User: What surface does this minibinder cover on its target, a DUF6078 family protein from Prevotella?

Target: IMPIKNKLTVPHNYPVCLHHDCPLAASCLHHIAFDNLIKQEEFLRLISPNKCTKDDGCPYYRCSNTVKYARGFTGFQKQMFPQQYEQFMTTLVLQFGRNQYFARRRGEIILPPEDQQIIRTLLQQIGADPSMDFDNYEELICWDV

Starting binder: MDLSKMTPEEIIEYLKSLMEKAKENPNFDDVMFLFRRLSFTYEIDRKGKGLFSEEQRKELDKLLEQVLELFDKFEEEEQ

Structure prediction before any mutation:
Amino acid sequence: IMPIKNKLTVPHNYPVCLHHDCPLAASCLHHIAFDNLIKQEEFLRLISPNKCTKDDGCPYYRCSNTVKYARGFTGFQKQMFPQQYEQFMTTLVLQFGRNQYFARRRGEIILPPEDQQIIRTLLQQIGADPSMDFDNYEELICWDV
Amino acid sequence: MDLSKMTPEEIIEYLKSLMEKAKENPNFDDVMFLFRRLSFTYEIDRKGKGLFSEEQRKELDKLLEQVLELFDKFEEEEQ
């Protein structure tokens, strides 16, 4: 069972769009950010209003769909033979560095889908179970500009 | 040390000496070196159709638990 968290933490100074009449407004990160940041921010970084096309072709549209992130893999070692785990740890320490490996292992650094796939591919390559679950999963918004 | 040219008894004695040094002055590189030698030892046993006795495998398992505990300590220190 995977814990899913929906967090709306709008980055400071994320560009906002004030067009509430845009048919995509409810799903556009820039308008969602406007509704959120106007409540507490003294200054807003505004997308120039005349640049929004208010249609499917708007160059500033950013979908609010969540992305599934993972945190932690403290349970993987128990599900591998010693040689598999040694190879797993060696490869990831070389890729991320020692401190960054441990931070990812304990869940301090979140794992985007790309890193999850790297780890699952490695598990398959060393003969371990590539379907092992990470410690936790989070559904988060990717705040691209 | 070429572990493939050693007896099981010699390998275990060598790994225990590495563990003693690792416990005396713990550092990541030394524990990682020990872990690689230990992992290779398990591979020797697997490919050699059980060259190690049941008692000797229990000793290897004990060393593995100690290695994993040392890695846990390194992880805790980085929090």

Model: A mostly helical patch, where the target's P82, Y85, M89, V93 and F102 offer nonpolar surface among charged E86, R98, R105 and R106. Binder helices 2 and 3 lie across it. All structures and binding outcomes here are computed predictions, not measurements. Each mutant is compared with the working design, the best binder so far.

User: What does F71Y do, in helix 3?

Model: It is predicted to bind far more weakly. F71 rests against target M89, and the mutant cannot be placed reliably. This greasy spot may not accommodate a hydroxyl.

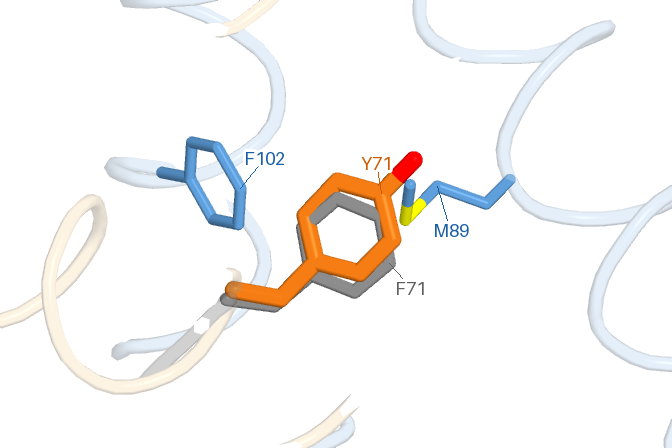
F71Y near target M89 and F102, with the old side chain gray, the new orange and target residues blue. These views use one predicted model apiece and draw its polar contacts as dashes; the text goes by what most predictions agree on, which may be fewer bonds.

User: And E75Y/E78L, further along?

Model: Predicted binding is weaker. Y75 keeps touching target F102 and hydrogen-bonds to target E108, but L78 finds no steady partner. The glutamates' salt bridges to target R105 and R98 disappear, a plausible cost.

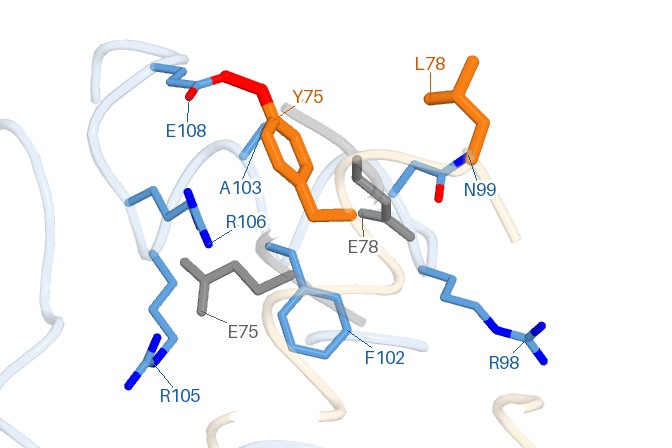
E75Y/E78L near target R98, F102, R105 and E108.

User: What about S39E, in helix 2?

Model: This mutant is predicted to bind more weakly, and its placement is uncertain. S39 touches target E86, so a glutamate might repel that acid or crowd it.

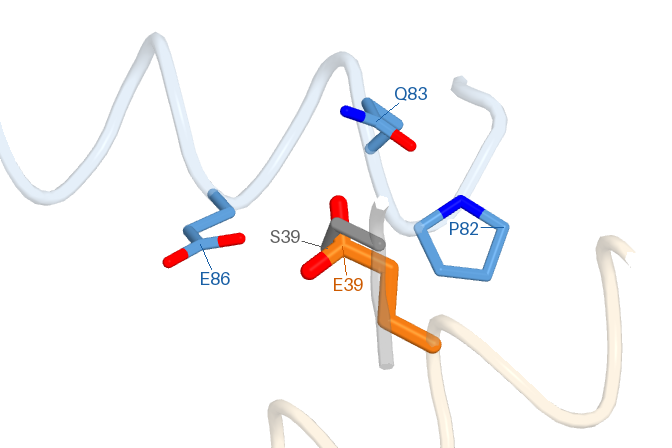
S39E near target P82, Q83 and E86.

User: Q79E, at the binder's tail?

Model: Weaker binding is predicted. Q79 lies against target R106, which E79 only grazes. Opposite charges look attractive, but no salt bridge forms.

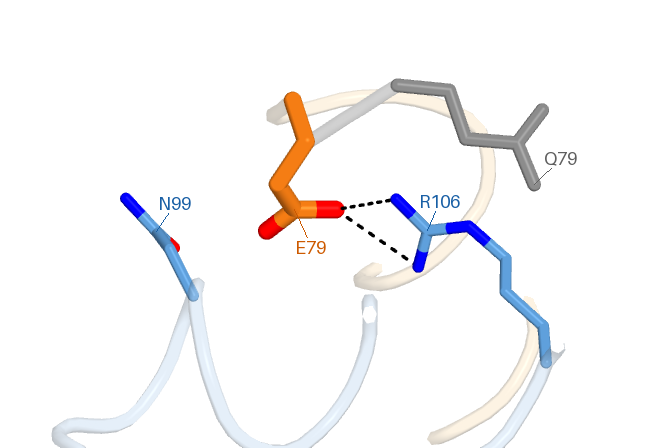
Q79E near target N99 and R106, with the old binder overlaid on the new pose.

User: How does E75W fare?

Model: It is expected to bind much more weakly, with no dependable pose. Tryptophan cannot reproduce E75's salt bridge to target R105, and its bulk may fit poorly beside target F102.

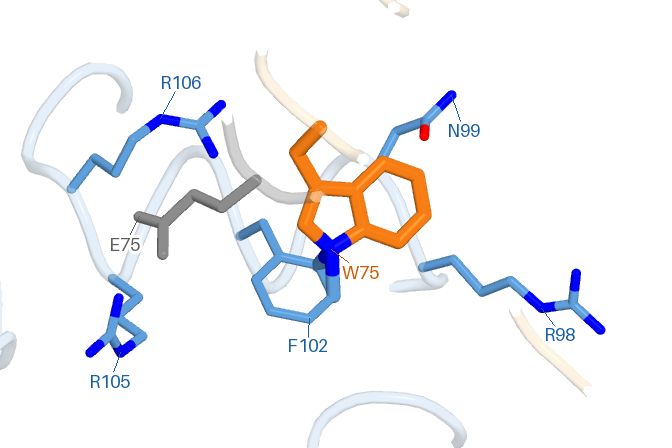
E75W near target F102, R105 and R106.

User: And F28I/S39D, both in helix 2?

Model: The pair is predicted to bind far more weakly, leaving the pose unresolved. It removes a ring touching target M89, V93, R98 and F102, and puts an acid where S39 meets target E86. Either edit could be responsible.

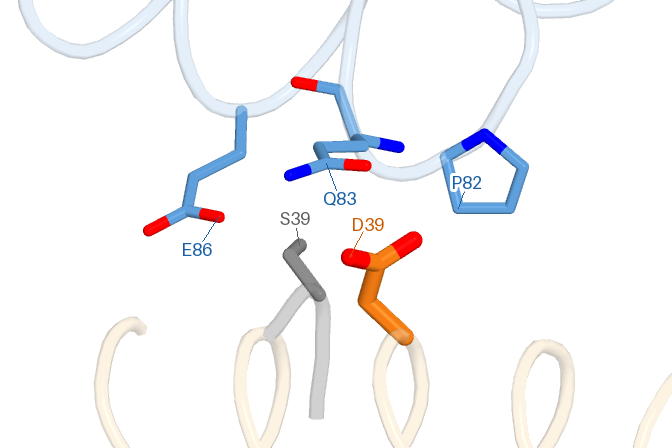
S39D near target P82, Q83 and E86.

User: What does F35Y do, in the same helix?

Model: Predicted binding is about unchanged. Y35 keeps contact with target E86 and hydrogen-bonds to target P82's backbone, but leaves target Y85. The trade appears even, so the starting binder remains the working design.

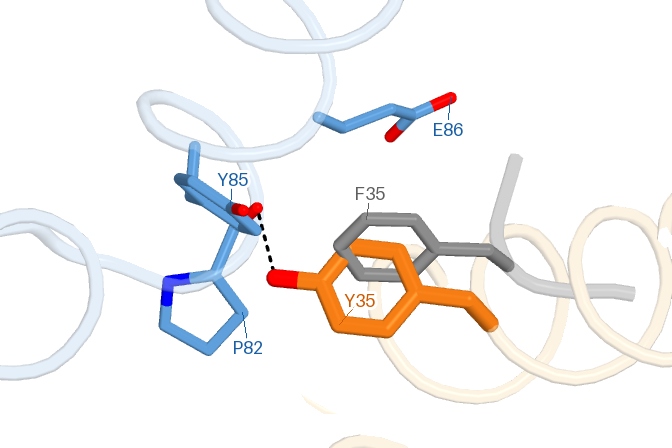
F35Y near target P82, Y85 and E86.

User: And its neighbor, R36K?

Model: It is predicted to bind more tightly and becomes the working design. Lysine preserves arginine's salt bridge to target E86 and adds a hydrogen bond to target T90. Its compact charged tip may fit better between them.

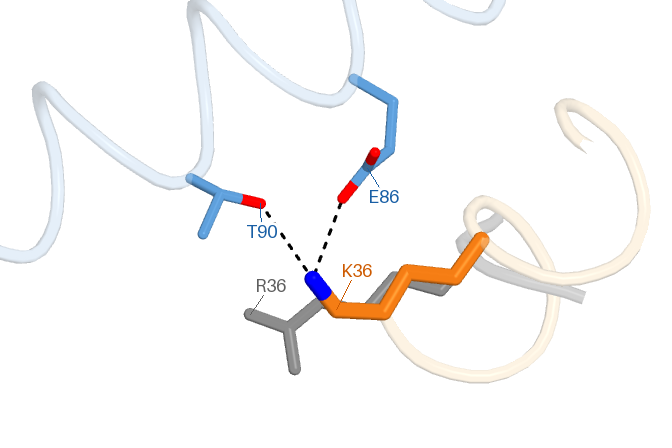
R36K near target E86 and T90.

User: What happens with F28T/K36S?

Model: The prediction is weaker binding, and the binder shifts. T28 hydrogen-bonds to target R98 but gives up the ring's nonpolar contacts, while S36 loses target E86 and T90. A new salt bridge from binder D29 to target R98 apparently cannot compensate.

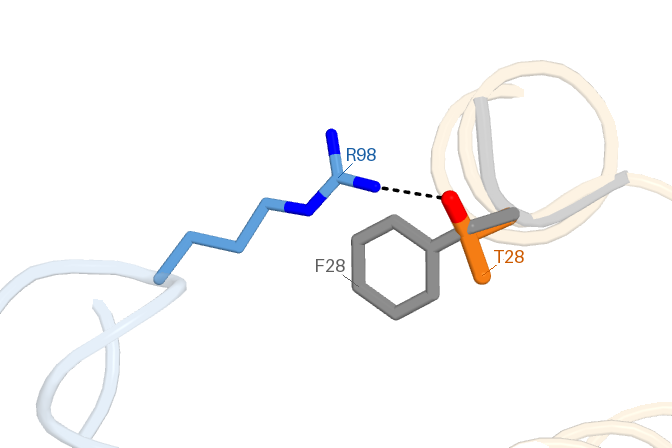
F28T near target R98, with the old binder overlaid on the new pose.

User: And F28W/Y42I, at opposite ends of helix 2?

Model: Tighter binding is predicted, so both edits join the working design. W28 covers target V93, R98 and F102, though not M89. I42 keeps tyrosine's contact with target P82, which binder L64 now touches again. Nonpolar fit may improve, but neither edit can be credited alone.

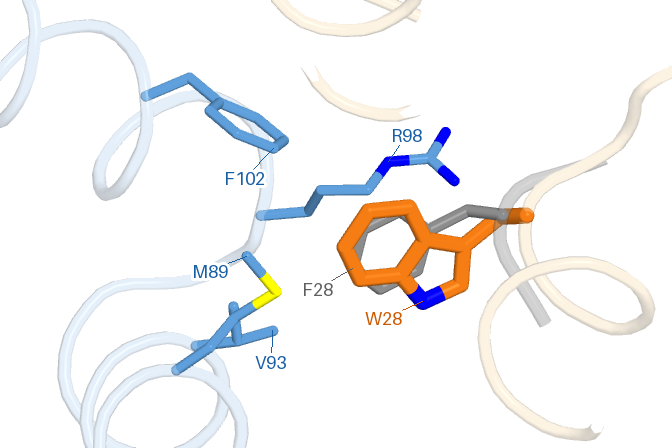
F28W near target M89, V93, R98 and F102.

User: What about E43I/E75I?

Model: This mutant is predicted to bind much more weakly and has no trustworthy placement. E43 touches target Q83, and E75 pairs with target R105. Isoleucines may suit these polar partners poorly.

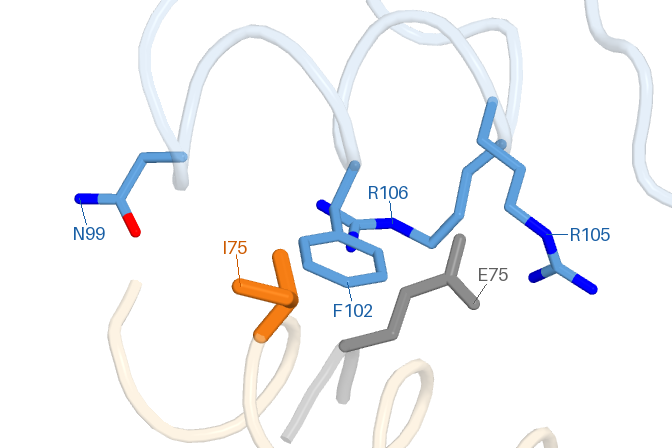
E75I near target F102, R105 and R106.

User: And E75F/Q79H?

Model: It is expected to bind about as tightly, and is not kept. F75 retains target F102 but loses the salt bridge to target R105, so that bridge is not indispensable. Position 79 has no steady contact before or after. The contacts do not explain why this substitution at 75 fares better than earlier ones.

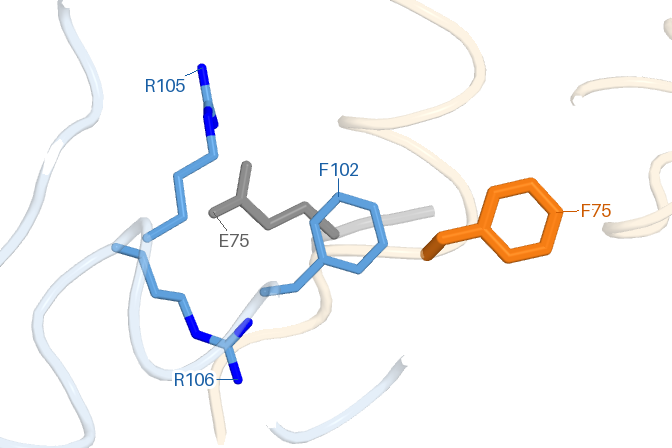
E75F near target F102, R105 and R106.

User: How about K36R/L68Q, one edit in each helix?

Model: Binding is predicted to weaken. Q68 replaces leucine's glancing contact with target Y85 with a hydrogen bond to target Q77. R36 keeps the bridge to target E86 but loses target T90, consistent with the earlier preference for lysine. Q68's own effect is unclear.

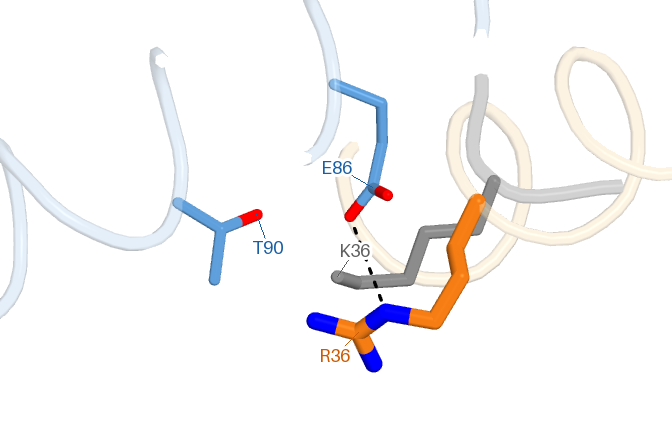
K36R near target E86 and T90.

User: And R46H/E78R?

Model: Much weaker binding is predicted. H46 touches target F81 as arginine does. E78 only brushes target N99 and R106, but R78 brings positive charge close to target R98. Repulsion is a likely contributor, though the edits are not separated.

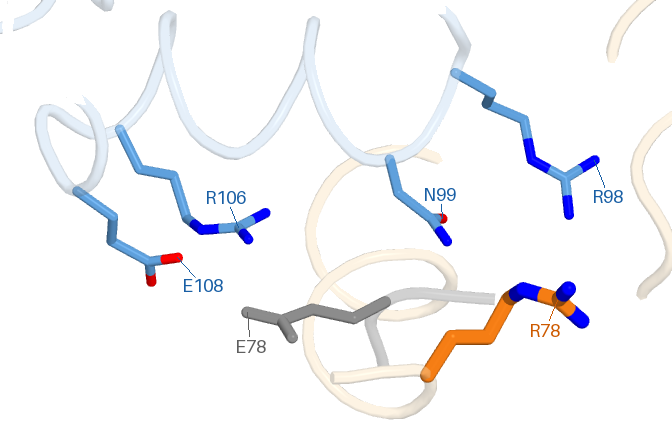
E78R near target R98, N99, R106 and E108.

User: What does F35Y/R46K give?

Model: It is predicted to bind far more weakly, with no reliable pose. F35 lies against target Y85 and E86, and R46 against target F81. F35Y alone is neutral in the starting binder, which casts suspicion on losing arginine's flat tip, although the background differs.

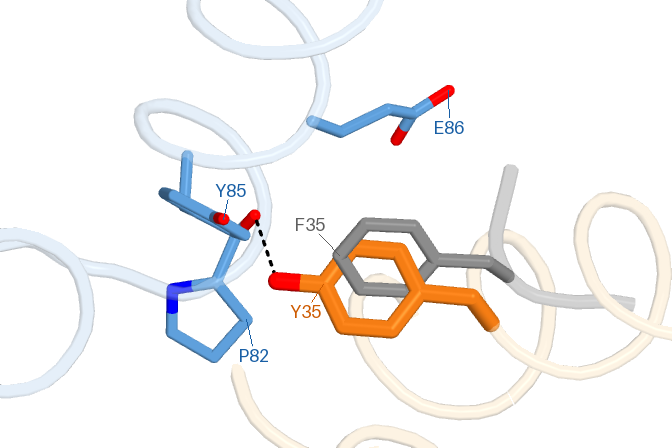
F35Y near target P82, Y85 and E86.

User: And F40Y/F71P?

Model: Predicted binding weakens sharply, and the binder moves. Y40 loses phenylalanine's faint contact with target Q83. P71 abandons target M89 and merely skims target R106. Proline also lacks a backbone NH, so it may distort helix 3.

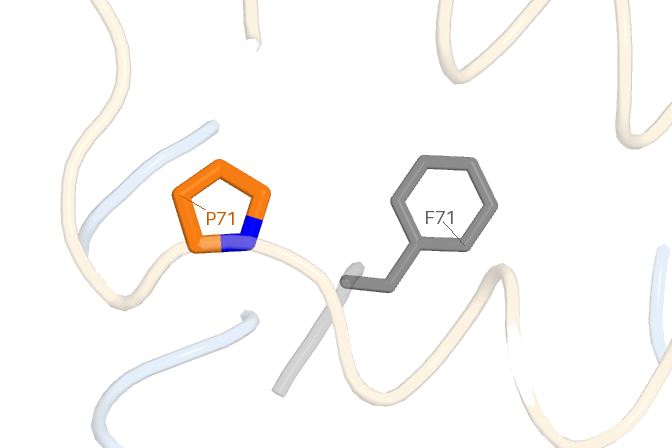
F71P, with the old binder overlaid on the new pose and no target residue close enough to draw.

User: What about F40S/L68Y?

Model: This pair is predicted to bind more tightly and enters the working design. S40 hydrogen-bonds to target Q83, and Y68 settles against target Q77 and Y85. Both replace marginal contacts, so either could supply the gain.

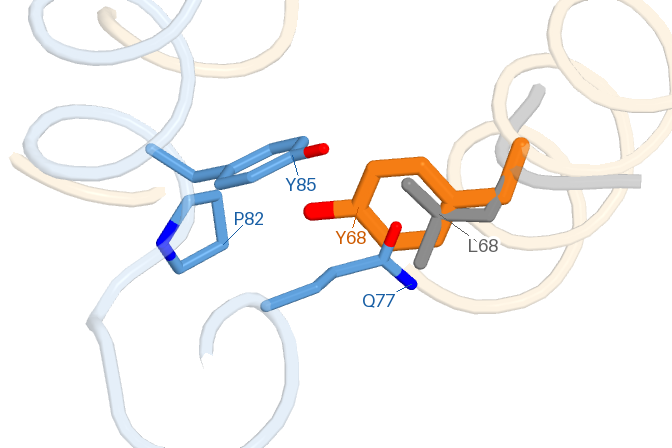
L68Y near target Q77, P82 and Y85.

User: And S39Q/Q79R?

Model: It is expected to bind far more weakly, and its pose is uncertain. Glutamine may crowd the spot where S39 meets target P82 and Q83, while R79 could repel target R106, which Q79 touches.

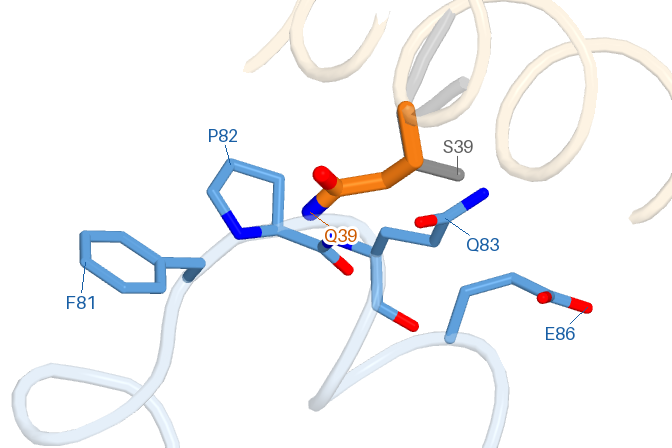
S39Q near target F81, P82, Q83 and E86, with the mutant overlaid on the earlier design's pose.

User: Which design comes out best overall?

Model: The one carrying F28W/R36K/F40S/Y42I/L68Y. It is predicted to bind far more tightly than the starting binder, with a confidently modelled interface.

Final binder: MDLSKMTPEEIIEYLKSLMEKAKENPNWDDVMFLFKRLSSTIEIDRKGKGLFSEEQRKELDKLLEQVYELFDKFEEEEQ

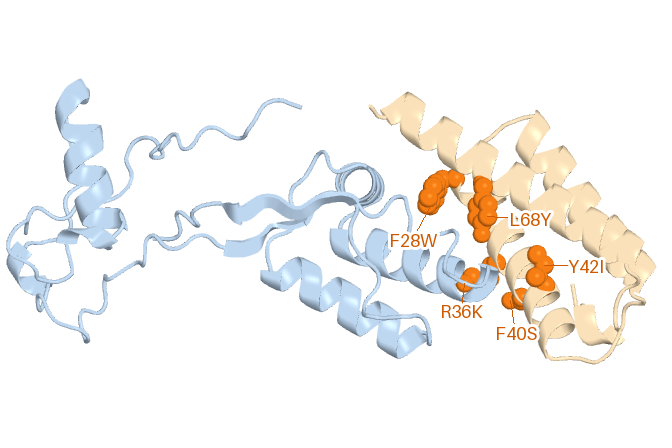
The final complex, with the target pale blue, the binder pale orange and side chains that differ from the start as orange spheres.

User: So what does this target want from a binder?

Model: The predictions favor broad nonpolar coverage: W28 over target V93, R98 and F102, F35 and Y68 against target Y85, F71 on target M89, and I42 and L64 around target P82.

Among polar residues, they favor lysine at 36 beside target E86, although its salt bridge and its hydrogen bond to target T90 are not evident in the final model. Small serines at 39 and 40 suit target Q83, with E43 alongside and R46 against target F81. E75, E78 and Q79 complement the target's arginines, though E75F/Q79H is tolerated. Several of these preferences rest only on paired edits.

The predictions argue against acidic or longer side chains at 39, small ones at 28, tyrosine or proline at 71, tryptophan at 75, glutamate at 79, and positive charge at 78 or 79, facing target R98 and R106.